The site addressed on the bacterial ferric uptake regulation protein posed a problem of mixed chemistry. Its helices, strands and loops placed aliphatic and aromatic side chains among acidic and basic ones, so a binder had to meet oily and charged surfaces together.

The target sequence was: MKYETELTALADYLDGMGLKHTKQRDAILITFLESEEHVSAEQLYQEVRKESPNVGYTTVYRTLKLLVDAGFAQERRFDDGLTRYEIEHAHHDHLVCLKCGKIIEFKSELIEDTQEKIAVEYGFKVLRHRHELYGHCSNCDNPS

The starting design, an 81-residue minibinder that met the site with two helices, was: SEIDEEIIALEIELRSLREELRRIIRYYRRAIRRVRREQGGDKALIAELKQQLAILIGFKLEVIFQSLYELKEARREKRAQ

Backbone model:
């Protein structure tokens, strides 16, 4: 099943927030993931209804806002005055607070240089990397 | 080619991310069931486990969606060649 892991995980995520997952949201997410870069709510709506004709525009818009609020997508106003949406695609290392959910993106040249030295040492050509650091932010680690 | 190598690396990464997310969900669901079965079931611990799971799901979904986007972009680039 295409996107089965993502849809199942999203259902669990929404349940944890007190929101019900729906087949309409699944259809919208699938269509969004397959859509071109920087899609408007209207463009996404037209694509979604090709396979899911009963989906309303308001449902599409609300799903996009949900994805933006969750950090899965970003919205950007373009020069033509239209707001468009795309998957959040920042290429970064992350600090994740397991208490409050705060995510801090960072980049460190020291880490990048060290990774390259290690790769050369072990005869590796590095194609991709991602650092994920889990812990507690200062607000959560300081009970005040 | 260079683009072919990138696509293969992205596909391998995506598979690994999906497997990791499934393992995280399975681990926390099992942990929560264990705490519930114990005498008196620690409600505060269950709530903490649920919160950690929600945070991890959200973060891993963000990473997976980014990986899917990069894979889509790499495939588009290959077609343009």
């Amino acid at each position: 099943m295409k996107y089965e892991t993502e849809l199942t995980a999203l259902a669990d995520y929404l349940d944890g927030m007190g929101l019900k997952h729906t087949k309409q949201r699944d259809a919208i997410l699938i269509t969004f993931l397959e859509s071109e870069e920087h899609v408007s709510a209207e463009q996404l709506y037209q694509e979604v209804r090709k396979e899911s004709p009963n989906v309303g525009y308001t449902t599409v818009y609300r799903t996009l806002k949900l994805l933006v609020d969750a950090g899965f997508a970003q919205e950007r106003r373009f020069d033509d005055g239209l707001t468009r949406y795309e998957i959040e695609h920042a290429h970064h290392d992350h600090l994740v607070c397991l208490k409050c959910g705060k995510i801090i993106e960072f980049k460190s040249e020291l880490i990048e240089d060290t990774q390259e030295k290690i790769a050369v040492e072990y005869g590796f050509k590095v194609l991709r990397h991602r650092h994920e650091l889990y812990g507690h932010c200062s607000n959560c680690d300081n009970p005040s | 080619s260079e683009i072919d190598e990138e696509i293969i690396a992205l596909e391998i990464e995506l598979r690994s991310l999906r497997e990791e997310l499934r393992r995280i969900i399975r681990y926390y669901r099992r942990a929560i069931r264990r705490v519930r079965r114990e005498q008196g079931g620690d409600k505060a611990l269950i709530a903490e486990l649920k919160q950690q799971l929600a945070i991890l799901i959200g973060f891993k979904l963000e990473v997976i969606f980014q990986s899917l986007y990069e894979l889509k972009e790499a495939r588009r680039e290959k077609r343009a060649q």

No assay was performed, and every structure and binding outcome described here was a computed prediction. Each mutant was made from the current lead, the best design at that point, and compared with it.

The first mutant combined I64R and Q66E in helix 2 and was predicted to bind more weakly. The binder's Ile64 had rested against target Glu6, and its Gln66 against target Glu88. A new carboxylate beside Glu88 may have been repelled, but the mutant could not be placed reliably, and neither replacement could be singled out.

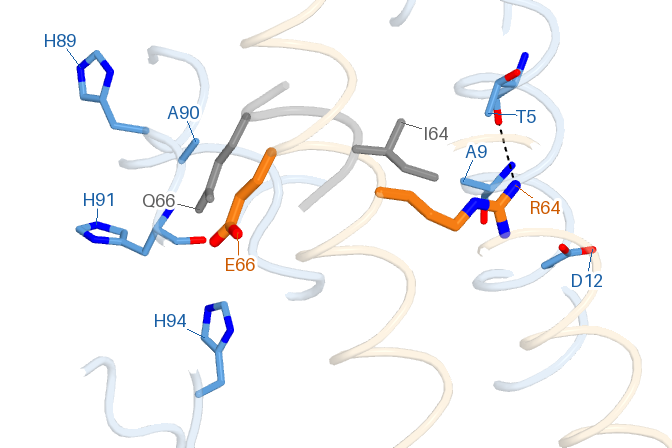
I64R and Q66E near target Thr5, Ala9, His89 and His94, with old side chains in gray, new ones in orange and target residues in blue. The close-ups each come from a single predicted structure, whose polar contacts are dashed; a bond that most other predictions lack is treated as absent in the text.

L10W, in helix 1, was far inferior by the score. The binder's leucine had lain against Arg128 in a target loop. No dependable pose emerged with tryptophan, whose rigid indole was perhaps too large for that space.

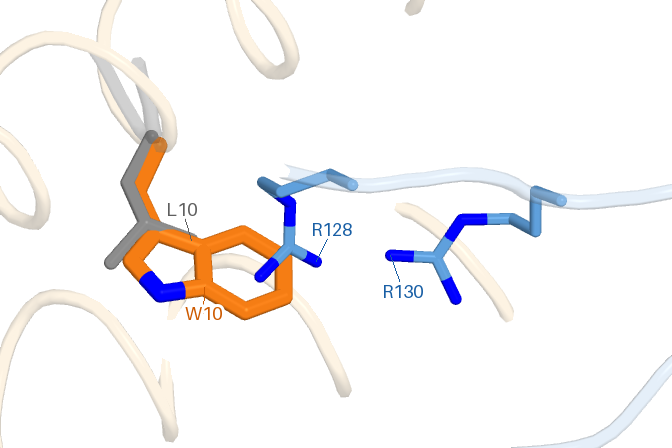
L10W laid onto the earlier design's pose, beside target Arg128 and Arg130.

Together, L10R and L61F were predicted to diminish binding greatly. The first put a positive charge where leucine had met target Arg128; the second enlarged a helix 2 residue nestled among target Glu6, Ala9, Leu10 and Phe72. Repulsion and crowding were both plausible, but the modelled complex was too uncertain to distinguish them.

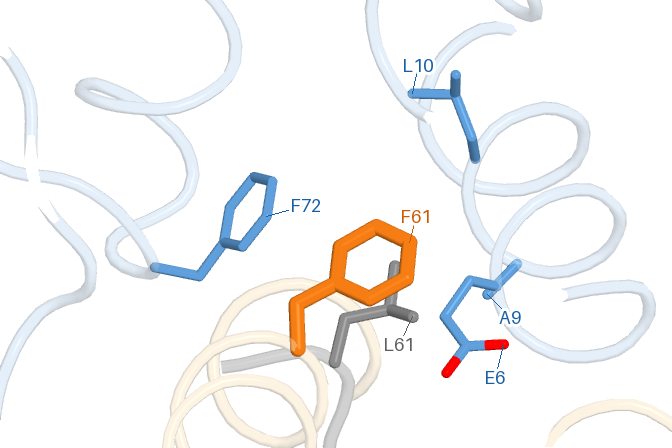
L61F with target Glu6, Ala9, Leu10 and Phe72.

With E5K, early in helix 1, the design was predicted to bind much more weakly. Binder Glu5 had formed a salt bridge with target Lys125. Reversing the charge presumably turned attraction into repulsion, although the lysine's position could not be established.

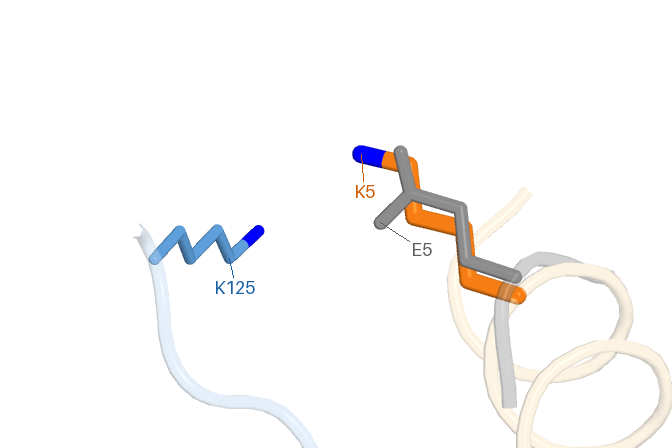
E5K laid onto the earlier design's pose, beside target Lys125.

The helix 2 replacement F65W was inferior by the score. Binder Phe65 had occupied a largely hydrophobic patch formed by target Leu29, Leu33, Phe72 and Ile87, together with Glu6. Tryptophan preserved aromatic character but gave no trustworthy pose, suggesting that ring size and shape also mattered.

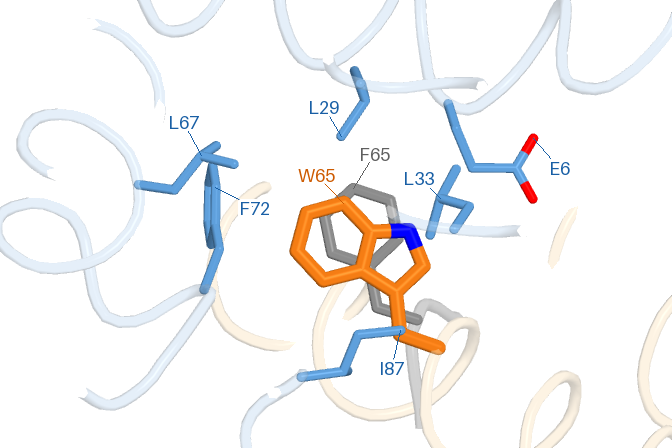
F65W among target Glu6, Leu29, Leu33, Phe72 and Ile87.

A mutant carrying L53K and G58R, both in helix 2, was predicted to bind more tightly. Binder Leu53 had made no consistent contact, whereas Lys53 formed a salt bridge with target Asp12. Binder Gly58 had only grazed target Tyr13 and Phe72; Arg58 lay against both and hydrogen-bonded to the backbone of target Ala70. Elsewhere, binder Leu17, Leu21 and Ala54 gained contacts with target Arg130, Thr5 and Tyr13, respectively. Charge pairing and the filling of vacant space may both have contributed, though their shares were not separated. This mutant became the current lead, and both replacements were carried forward.

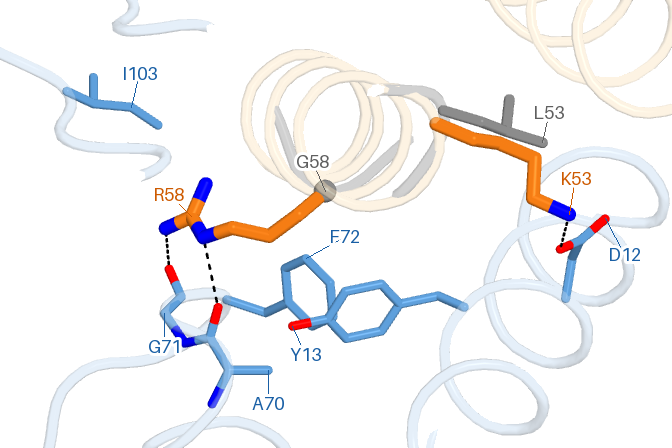
L53K and G58R with target Asp12, Tyr13, Ala70 and Phe72.

Pairing V63Q with R75K in helix 2 was predicted to diminish binding. Binder Val63 had touched target Arg130, while Gln63 instead hydrogen-bonded to target Glu132, and the salt bridge from binder Glu13 to Arg130 disappeared. Neither arginine nor lysine at position 75 engaged the target consistently.

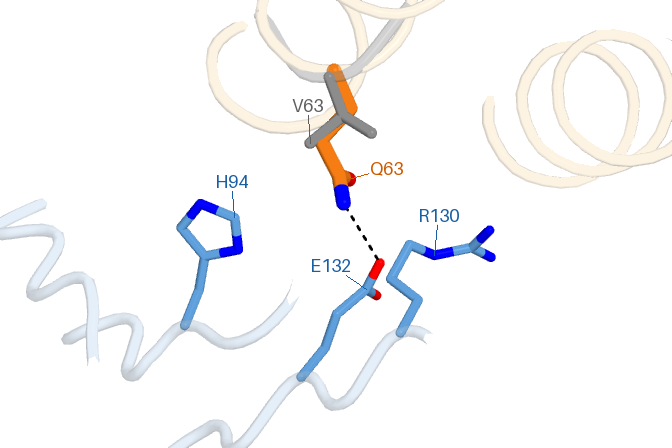
V63Q in the double mutant, with target His94, Arg130 and Glu132.

V63Q alone was inferior by the score. The same hydrogen bond appeared and the same salt bridge was lost, so R75K was not needed for a decline. Glutamine's new polar contact apparently did not repay the loss of a compact, nonpolar side chain beside this charged strand.

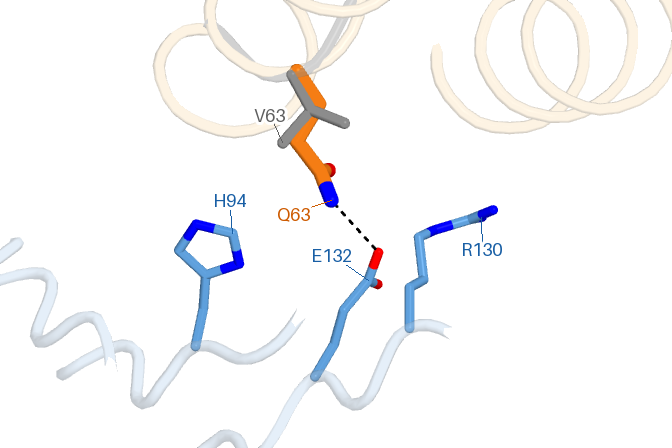
V63Q alone, with target His94, Arg130 and Glu132.

The L21F mutant was predicted to bind far more weakly. In the current lead, Leu21 of helix 1 sat against Thr5 and Ala9 on a target helix. Such small residues let helices approach closely, which may have left no room for a phenyl ring; the mutant's placement remained unresolved.

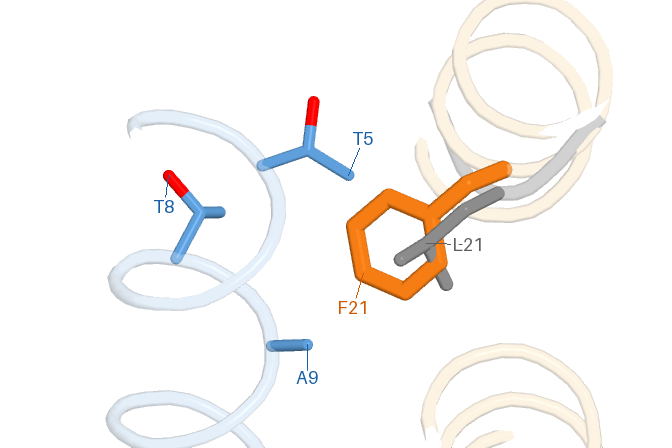
L21F facing target Thr5, Thr8 and Ala9.

Combining A54R with V63Q gave a mutant that was inferior by the score. In helix 2, binder Ala54 had contacted target Tyr13, whereas Arg54 leaned on target Gly16. Binder Gln63 again traded contact with target Arg130 for a hydrogen bond to Glu132. The arginine did not rescue V63Q, but its own effect was not isolated.

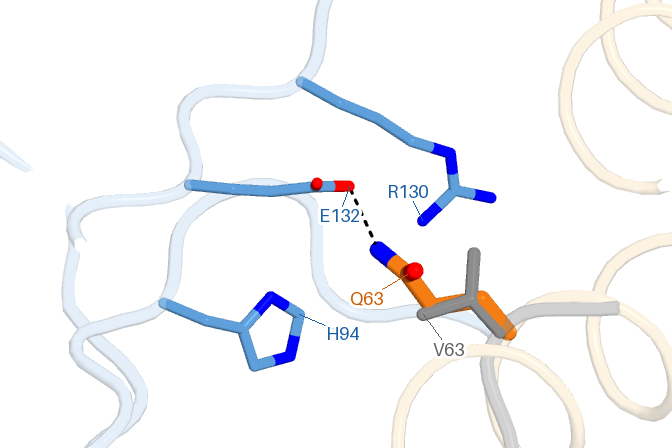
V63Q in this combination, with target His94, Arg130 and Glu132.

L68R and R76H, late in helix 2, were together predicted to diminish binding. Binder Leu68 had rested on target Tyr3 and Glu6. Arg68 kept the Tyr3 contact, formed a salt bridge with Glu6 and hydrogen-bonded to the backbone of target Lys2, but also approached that lysine's positive charge. Position 76 had no lasting contact in either the current lead or the mutant. Binder Arg18 gained contacts with target Lys2 and Glu6, while binder Lys72 lost its hydrogen bond to the backbone of target Leu33. These mixed changes did not clearly explain the result.

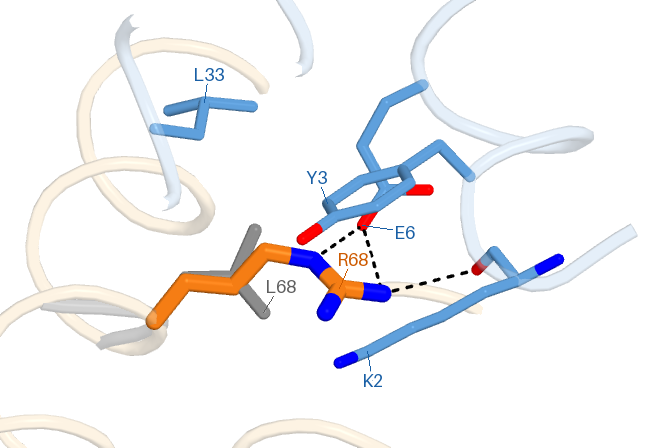
L68R with target Lys2, Tyr3, Glu6 and Leu33.

By the score, F65N was far inferior. It exchanged the ring that had met target Leu29, Leu33, Phe72 and Ile87 for a short amide, and no convincing complex was obtained. Asparagine was probably both too small and too polar to cover that patch.

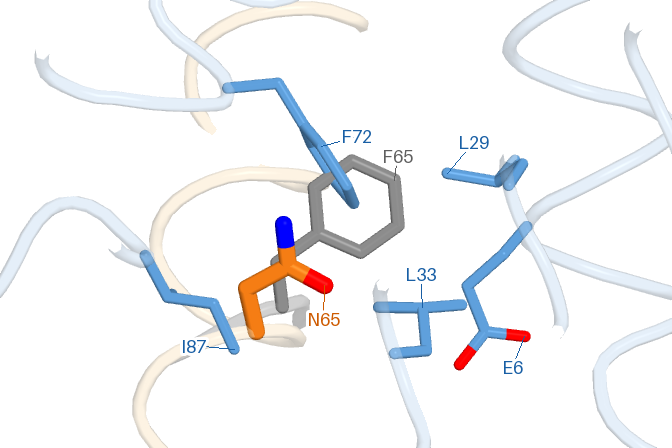
F65N among target Glu6, Leu29, Leu33, Phe72 and Ile87.

The helix 1 mutant I25E was predicted to bind more weakly. Binder Ile25 had covered target Ala9, whereas glutamate lay near target Asp12, where like charges probably repelled. Binder Ile57 also lost contact with Asp12, and binder Lys72 its hydrogen bond to the backbone of target Leu33.

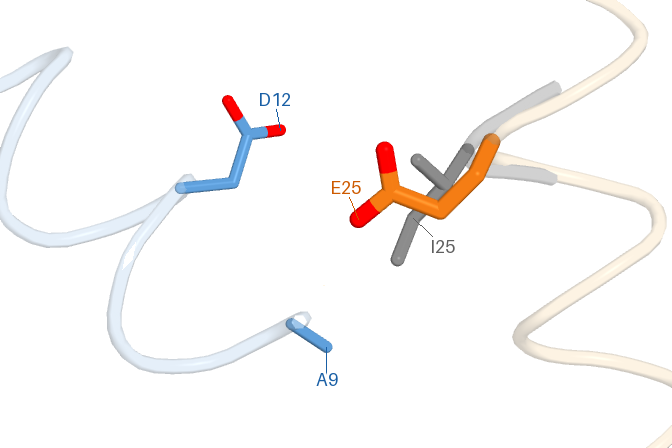
I25E beside target Ala9 and Asp12.

L61Y was predicted to diminish binding sharply. Leucine had fitted among target Glu6, Ala9, Leu10 and Phe72, but the tyrosine mutant could not be positioned with confidence. A space too tight for an aromatic ring would account for this and agree with the earlier L61F mutant, although that one also carried L10R.

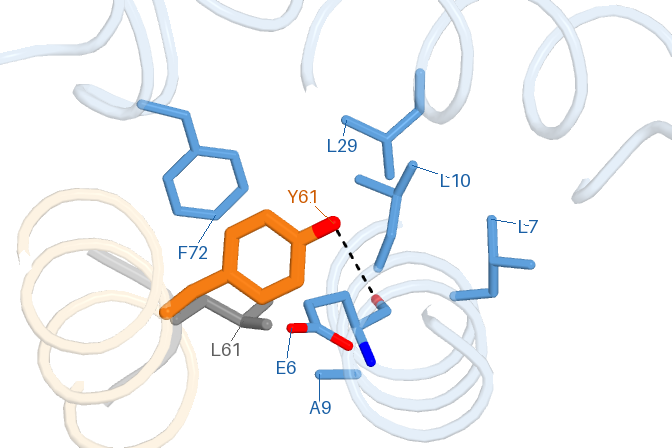
L61Y with target Glu6, Ala9, Leu10, Leu29 and Phe72.

The F65E mutant was predicted to bind much more weakly. Where phenylalanine had spanned the patch around target Leu29, Leu33 and Phe72, glutamate found no stable partner, and the binder adopted a different pose. The cost of burying a charge against nonpolar side chains was a likely cause.

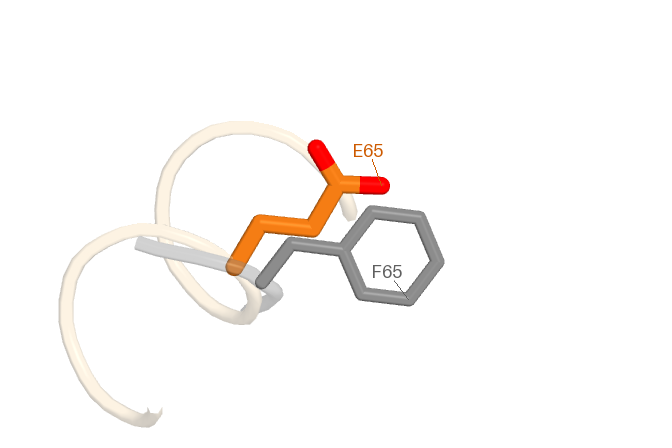
F65E with the old binder laid onto the new pose and no target residue near enough to draw.

E62I, in helix 2, was far superior by the score. Binder Glu62 had sat near the like charge of target Glu105; Ile62 instead settled against target Gly71 and Phe72. Binder Arg58 also gained packing against target Ala70 and a hydrogen bond to the backbone of target Gly101. The replacement probably relieved repulsion while extending the hydrophobic contact around Phe72, and it was retained.

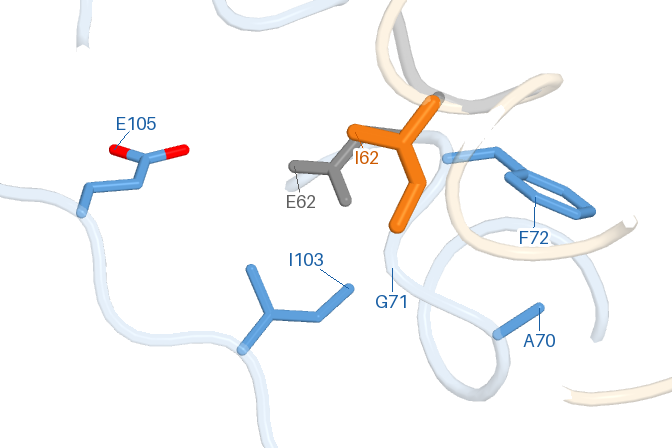
E62I with target Ala70, Gly71, Phe72, Ile103 and Glu105.

The best design overall thus carried L53K, G58R and E62I, and was predicted, with a confidently modelled interface, to bind far more tightly than the starting design.

Its sequence was: SEIDEEIIALEIELRSLREELRRIIRYYRRAIRRVRREQGGDKALIAELKQQKAILIRFKLIVIFQSLYELKEARREKRAQ

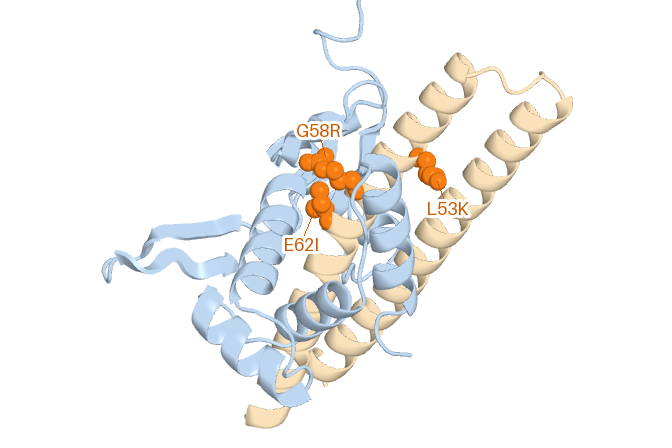
The whole final complex, with the target in pale blue, the binder in pale orange and side chains that differ from the start as orange spheres.

Taken together, the predictions favored a closely fitted hydrophobic centre around target Phe72, built from binder Leu61, Ile62 and Phe65. Leucine was preferred to the aromatics tried at binder positions 10 and 21, and Ile25 and Val63 to their polar replacements. Binder Ile55, Leu56 and Phe59 covered the target's strands and adjoining loop, but were never varied.

Around this centre, the predictions favored complementary charge: an acid at binder position 5 facing target Lys125 and, tested only as a pair, Lys53 facing target Asp12 with Arg58 reaching target Tyr13, Phe72 and nearby backbone. They disfavored extra bulk at already filled positions, polar side chains at position 65, and acids beside target Asp12 or Glu105. A new hydrogen bond or salt bridge was not in itself enough to improve predicted binding where a nonpolar side chain already met the target.